# Mutating a minibinder against RcdA

A lone cysteine sat among the leucines, methionines and alanines of a mostly helical site on RcdA, the regulator of CtrA degradation from Sphingomonadaceae. A 64-residue minibinder was modelled against this surface. All structures and binding outcomes here came from computation, and none was measured.

Target sequence: MAEGAKELKLTTRLIDALYTEAMLLADEARAYFDERGAQDRETLAPAMQVAFSCEALKATTRLMQVLAWLLNRRATEVGELTADAPSGTLGEAPESDADLVATLPPVAREMIEATIDLYERARRIDRGIGPQVPPDSPAHGLFHRLERSFRAGEPQQP

Starting binder: MSERAKEIRERFEEEPGDLDSYPVPDFSFIREVIEVADEEDPEEALELLEFGRKKWEKVFDTFQ

Modelled complex:
């Protein structure tokens, strides 16, 4: 499985980079929403205060989904292969109305949009490895530690 | 489960999770989960994330 070594190494770097981005974003969002976010929300009309809180909750939901996915990928790559390895297909995340988000306070908008971007990038990677061979065949050996190439050179089992 | 992960879960479970409250604790929870993943055990962090997801799904359902 010569392709597996290169694909795993590239994927590990990508996962580690996304994990670092998620950590930084979570910390930046916490710092904002701890102080300035509360003040920004108070300046909004009541309906927009609710929208602000809803979008913040959606952003935390996106972060939790991405982190769960990333941790599953990292655990699999460290050689901890339990069951169907990344049972963590990237979970669904709530959608946001781009026009509504654009009306929120600028820093809140930036944080919310960053969580959308991070989720979409994770989703694109997850789709690249999504379709797997059925587990009721010898293909389950392909799930254990190898994780076929995410793109080119991927072995197929009918 | 480590005592750190248990304390995080208990504290987060005790806090009211409604949208009338400002949602700052949610980002604090995520940050603490990351610390568990890096300093303790990523499997425990995954369990915390699943707990958090289910809790906020209930809040969304109640609020909507």
């Amino acid at each position: 499985m010569a392709e597996g070594a290169k694909e795993l190494k590239l994927t590990t770097r990508l996962i580690d980079a996304l994990y670092t981005e998620a950590m930084l974003l979570a910390d930046e969002a916490r710092a904002y929403f701890d102080e300035r976010g509360a003040q920004d929300r108070e300046t909004l009309a009541p309906a927009m205060q609710v929208a602000f809180s809803c979008e913040a909750l959606k952003a935390t939901t996106r972060l939790m989904q991405v982190l769960a996915w990333l941790l599953n990928r990292r655990a699999t790559e460290v050689g901890e292969l339990t069951a169907d390895a990344p049972s963590g297909t990237l979970g669904e995340a709530p959608e946001s109305d781009a026009d509504l988000v654009a009306t929120l306070p600028p820093v809140a908008r930036e944080m919310i949009e960053a969580t959308i971007d991070l989720y979409e990038r994770a989703r694109r990677i997850d789709r690249g490895i999504g379709p797997q061979v059925p587990p009721d065949s010898p293909a389950h050996g392909l799930f254990h530690r190898l994780e076929r190439s995410f793109r080119a050179g991927e072995p197929q089992q009918p | 489960m480590s005592e750190r992960a248990k304390e995080i879960r208990e504290r987060f479970e005790e806090e009211p999770g409604d949208l009338d409250s400002y949602p700052v604790p949610d980002f604090s929870f995520i940050r603490e989960v990351i610390e568990v993943a890096d300093e303790e055990d990523p499997e425990e962090a995954l369990e915390l994330l699943e707990f958090g997801r289910k809790k906020w799904e209930k809040v969304f359902d109640t609020f909507q």

The binder's second and third helices formed the interface. Every mutation was in the binder, and each mutant was made from and compared with the reference, the best design up to that point.

## Alanine 45 to methionine, leucine 49 to valine, glycine 52 to tyrosine

These mutations appeared to impair predicted binding severely. Binder Leu49 had rested against target Met64, Leu67 and Ala68, while Ala45 and Gly52 only grazed the target. Shortening the leucine while enlarging two small neighbours may have spoiled the fit, but the mutant could not be placed reliably.

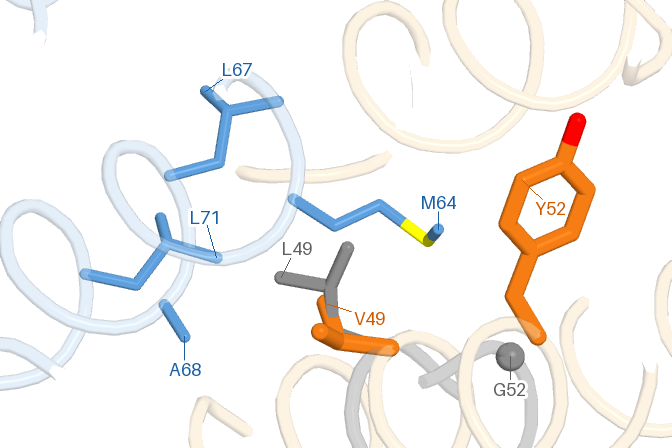
Leucine 49 to valine and glycine 52 to tyrosine, overlaid on the reference pose near target Met64, Leu67 and Ala68 (old side chains gray, new orange, target blue). The close-ups each come from a single predicted structure, whose polar contacts are dashed; the discussion ignores those that don't recur across predictions.

## Leucine 46 to isoleucine, phenylalanine 60 to isoleucine

This mutant was expected to bind more tightly, and it became the reference. Binder Ile46 kept the leucine's partners, target Ala68, Leu71 and Asn72. Ile60 retained target Leu57 and Lys58 and added Cys54 and Pro94, so a compact branched chain perhaps fitted better than a flat ring. Elsewhere, packing on target Thr61 appeared and a hydrogen bond to target Tyr19 was lost.

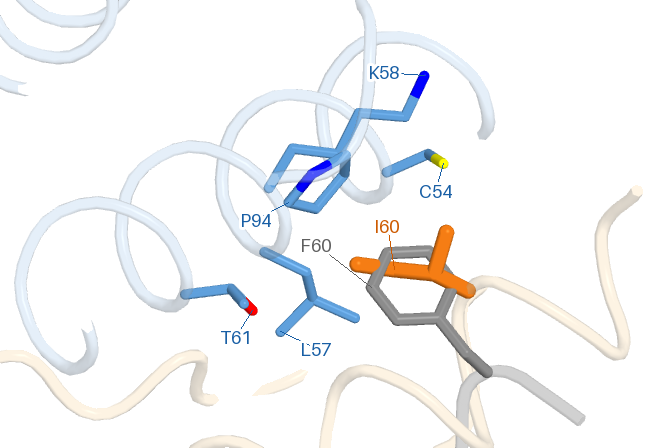
Phenylalanine 60 to isoleucine, beside target Cys54, Leu57, Lys58 and Pro94.

## Leucine 19 to proline, valine 24 to lysine, aspartate 26 to serine

Mutant versus reference: predicted binding was about the same, so the reference stayed. Binder Pro19 lost target Leu57, and its backbone hydrogen bond moved from target Arg41 to Ser53. Lys24 and Ser26 made new contacts with target Asp34 and Thr60, respectively, possibly offsetting the loss.

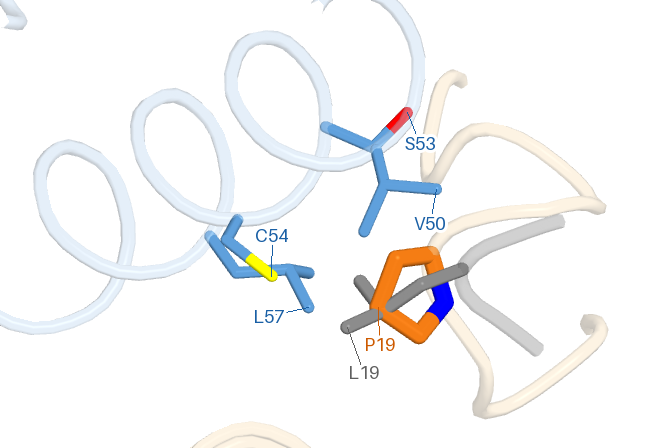
Leucine 19 to proline, beside target Ser53, Cys54 and Leu57.

## Leucine 19 to valine, arginine 31 to leucine, glutamate 57 to methionine

With these mutations, binding was likely to be comparable, and none was kept. Binder Val19 lost target Cys54, while Met57 added target Pro94. Leu31 removed a like-charge pairing with target Arg30 but also a salt bridge to target Asp27, plausibly an even trade.

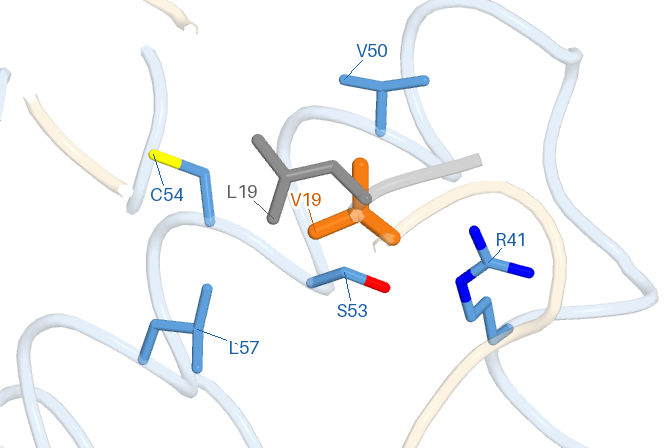
Leucine 19 to valine, beside target Arg41, Ser53, Cys54 and Leu57.

## Valine 24 to lysine, threonine 62 to arginine

Here, predicted binding was on par with the reference, which stood. Neither position touched the target consistently before or after, which probably explains why the added charges mattered little.

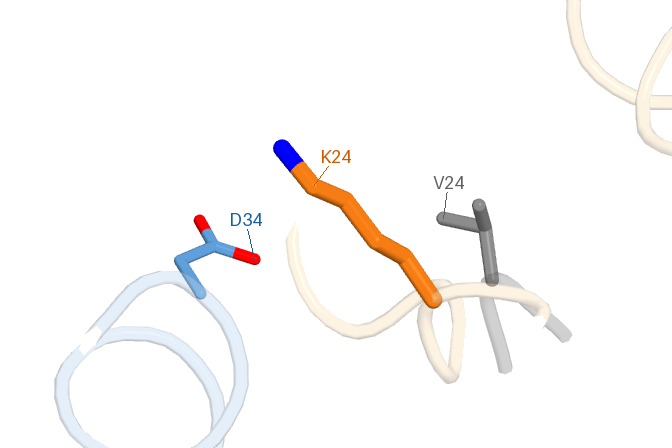
Valine 24 to lysine, near target Asp34.

## Isoleucine 46 to asparagine, arginine 53 to glutamine, isoleucine 60 to aspartate

Against the reference, computed binding came out far worse. Binder Asn46 and Asp60 only brushed surfaces the isoleucines had covered, and Gln53 kept target Met64 but lost Thr61 and Gln65. Short polar side chains presumably made poor partners for these largely nonpolar patches.

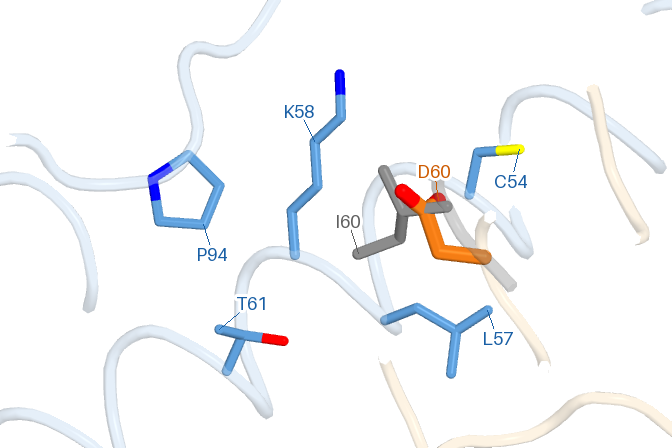
Isoleucine 60 to aspartate, beside target Cys54, Leu57, Lys58 and Pro94.

## Isoleucine 46 to valine, glutamate 57 to aspartate, isoleucine 60 to leucine

This combination appeared to weaken predicted binding. Binder Val46 kept the same partners, but the shorter Asp57 hardly reached target Thr61, and Leu60 lost target Cys54. Even conservative changes in length and branching may have loosened the packing.

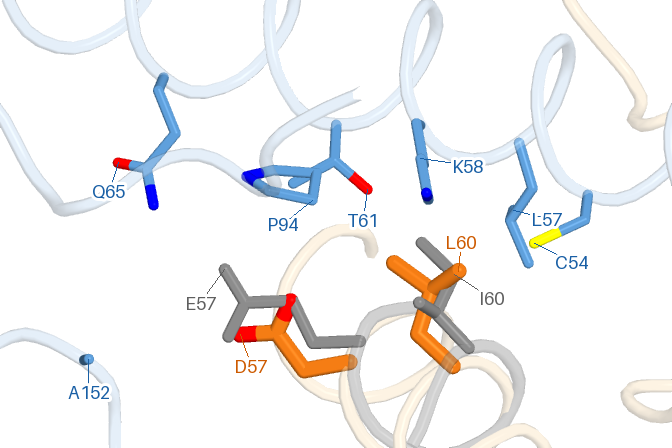
Isoleucine 60 to leucine and glutamate 57 to aspartate, near target Cys54, Leu57 and Thr61.

## Serine 28 to arginine, aspartate 38 to arginine

One would have expected this mutant to bind more weakly than the reference. Binder Arg28 formed a salt bridge with target Asp34, while Arg38 lost the aspartate's faint contact with target Tyr19. Packing on target Cys54, Leu57 and Thr61 thinned elsewhere, perhaps outweighing the new polar contacts.

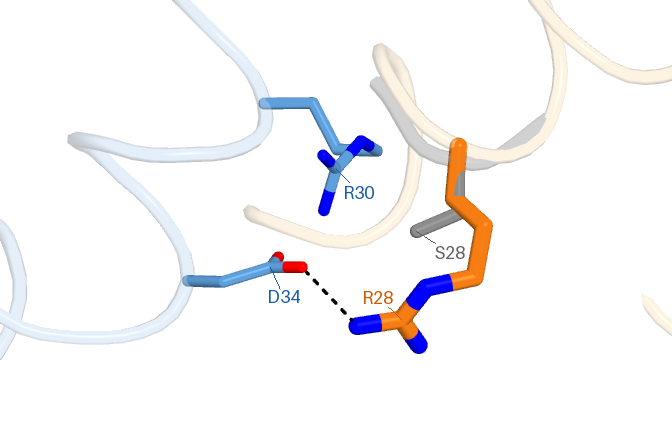
Serine 28 to arginine, beside target Arg30 and Asp34.

## Phenylalanine 29 to glutamine, isoleucine 46 to leucine, leucine 49 to lysine

Mutant versus reference: predicted binding was far weaker, with no dependable pose. Leu46 merely restored the starting residue. Binder Phe29 and Leu49 had both covered target Met64, so putting polar and charged groups against that greasy side chain was the likelier cause.

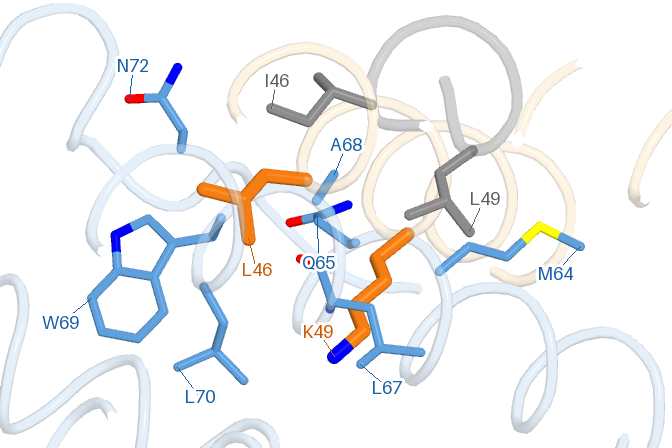
Leucine 49 to lysine and isoleucine 46 to leucine, overlaid on the reference pose near target Met64, Leu67, Ala68 and Asn72.

## Phenylalanine 27 to threonine, isoleucine 34 to glutamine, phenylalanine 63 to valine

With these changes, binding was likely to be poorer. Binder Phe27 had lain among target Ala29, Arg30, Phe33, Thr60 and Leu63, whereas Thr27 held no lasting contact. Gln34 left target Met23 and Leu67, and Val63 moved from target Val50 to Met23. The binder had adopted another pose, perhaps for want of hydrophobic anchors.

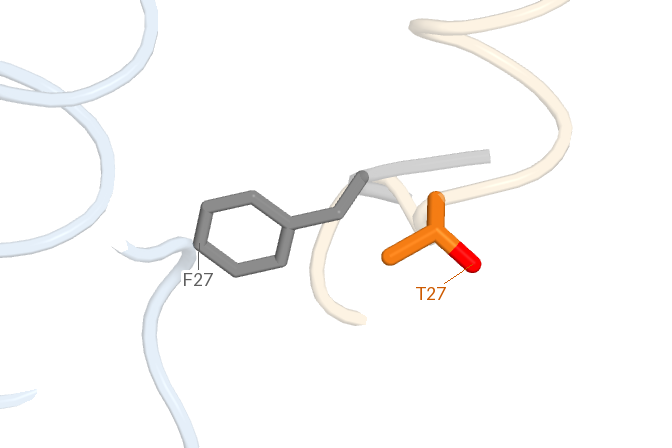
Phenylalanine 27 to threonine, with the old binder overlaid on the new pose and no target residue near enough to draw.

## Isoleucine 34 to leucine, isoleucine 46 to threonine, isoleucine 60 to leucine

This mutant's computed binding was weaker than the reference's. Binder Leu34 added target Tyr19, but Thr46 lost target Leu71 and Asn72, and Leu60 again lost target Cys54. The smaller, more polar threonine probably covered its patch less well.

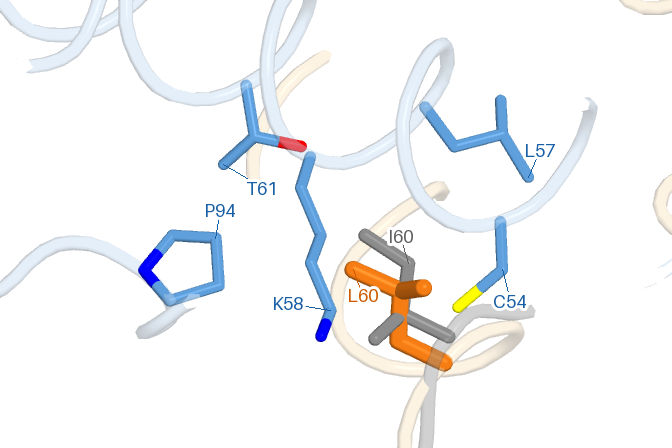
Isoleucine 60 to leucine, beside target Cys54, Leu57, Lys58 and Pro94.

## Phenylalanine 27 to tyrosine, leucine 49 to aspartate

Relative to the reference, predicted binding was far worse, and no trustworthy pose emerged. Aspartate would have put a charge against target Met64 and Leu67, and tyrosine a hydroxyl near target Ala29 and Leu63. Either could have been costly to bury.

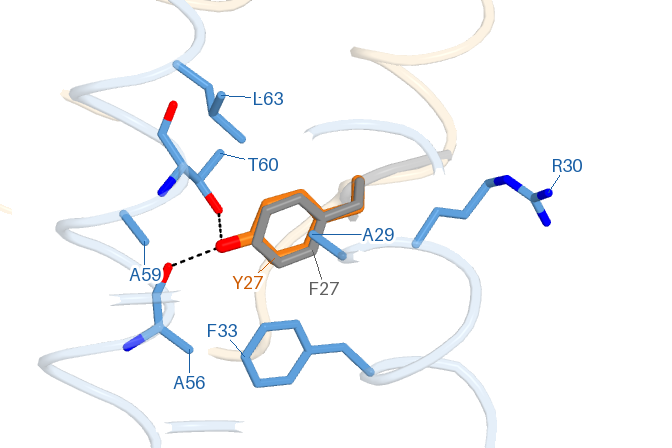
Phenylalanine 27 to tyrosine, near target Ala29, Phe33, Thr60 and Leu63.

## Aspartate 20 to glutamate, isoleucine 34 to leucine, tryptophan 56 to valine

These mutations appeared to improve predicted binding and gave a new reference. Binder position 20 still lacked a stable contact, while Leu34 again added target Tyr19 to Met23 and Leu67. Val56 kept target Leu57 but gave up Thr60 and Met64. Removing the bulky tryptophan may have let the binder settle differently, since its Pro23 now reached target Phe33 and Ala56.

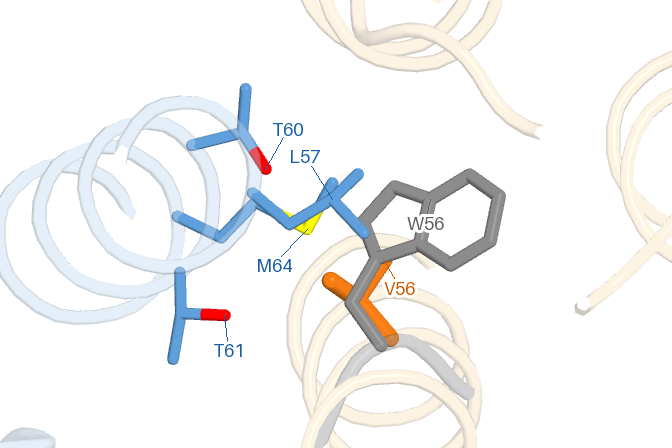
Tryptophan 56 to valine, beside target Leu57, Thr60 and Met64.

## Proline 23 to valine, valine 24 to lysine, aspartate 26 to serine

Tighter binding was expected of this mutant, which became the reference. Binder Val23 added target Ser53 and Leu57 to the proline's partners. Lys24 left target Phe33 but hydrogen-bonded to the backbone of target Asp34, while Ser26 still touched target Thr60 without the aspartate's hydrogen bond. The lysine and serine had featured earlier without net benefit, which hinted at Val23, although the background differed.

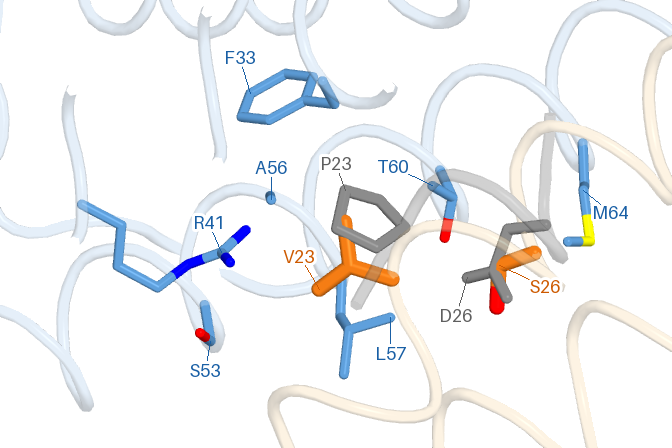
Proline 23 to valine and aspartate 26 to serine, near target Phe33, Ser53, Leu57 and Thr60.

## Leucine 19 to alanine, glutamate 20 to aspartate, glutamate 43 to alanine

Mutant versus reference: modelled binding was much the same, so nothing was carried forward. Binder Ala19 only skimmed target Ser53, Cys54 and Leu57. Asp20 perhaps compensated with a salt bridge to target Arg41 and a hydrogen bond to Ser53. Ala43 just brushed target Leu81.

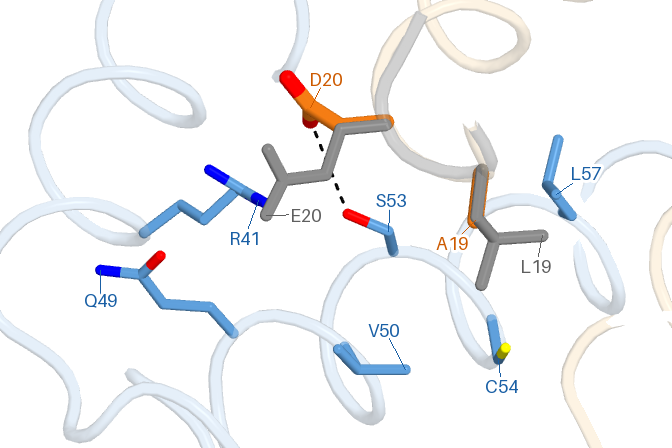
Glutamate 20 to aspartate and leucine 19 to alanine, near target Arg41, Ser53 and Leu57.

## Isoleucine 46 to proline, valine 56 to serine, glutamine 64 to lysine

With this set, binding was likely to be poorer. Binder Pro46 still touched target Leu71 and Asn72 and added Ala68, but proline may have strained the helix. Ser56 lost the hydrophobic contact with target Leu57, and Lys64 lost the glutamine's slight contacts with target Cys54 and Lys58.

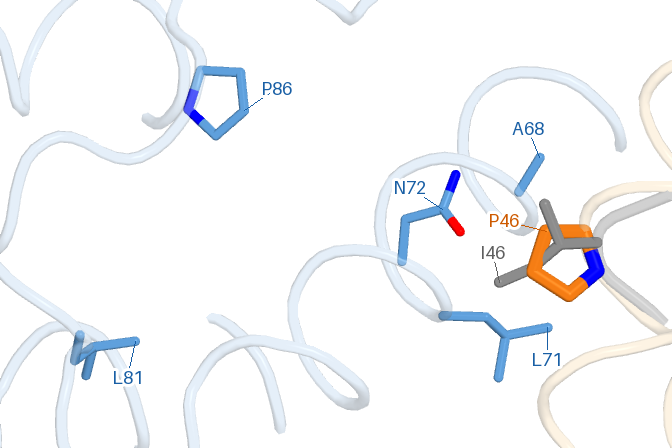
Isoleucine 46 to proline, beside target Ala68, Leu71 and Asn72.

## What the target wanted from a binder

The best design was predicted to bind far better than the start, with a confidently modelled interface. It carried the new residues Glu20, Val23, Lys24, Ser26, Leu34, Ile46, Val56 and Ile60.

Final binder: MSERAKEIRERFEEEPGDLESYVKPSFSFIREVLEVADEEDPEEAIELLEFGRKKVEKVIDTFQ

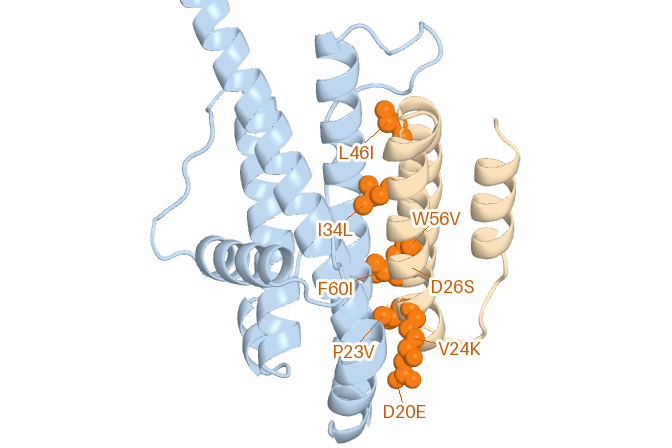
The final complex, with the target pale blue, the binder pale orange and side chains differing from the start as orange spheres.

The predictions favored broad hydrophobic coverage, although no mutation was tested alone. Binder Phe27 lay against target Phe33; Phe29, Ile30 and Leu49 covered target Met64; and Leu34 met target Tyr19, Met23 and Leu67. Branched aliphatic side chains suited the rest: Val23, Val56 and Ile60 around target Leu57, and Ile46 on target Leu71. Binder position 19 tolerated several nonpolar residues, and positions 20, 24 and 26 accepted polar ones.

The predictions argued against polar or charged replacements at binder positions 27, 29, 34, 46, 49, 56 and 60, and against leucine at 60. Every mutant that replaced Leu49 lost a reliable pose, and a new salt bridge was no guarantee of better predicted binding.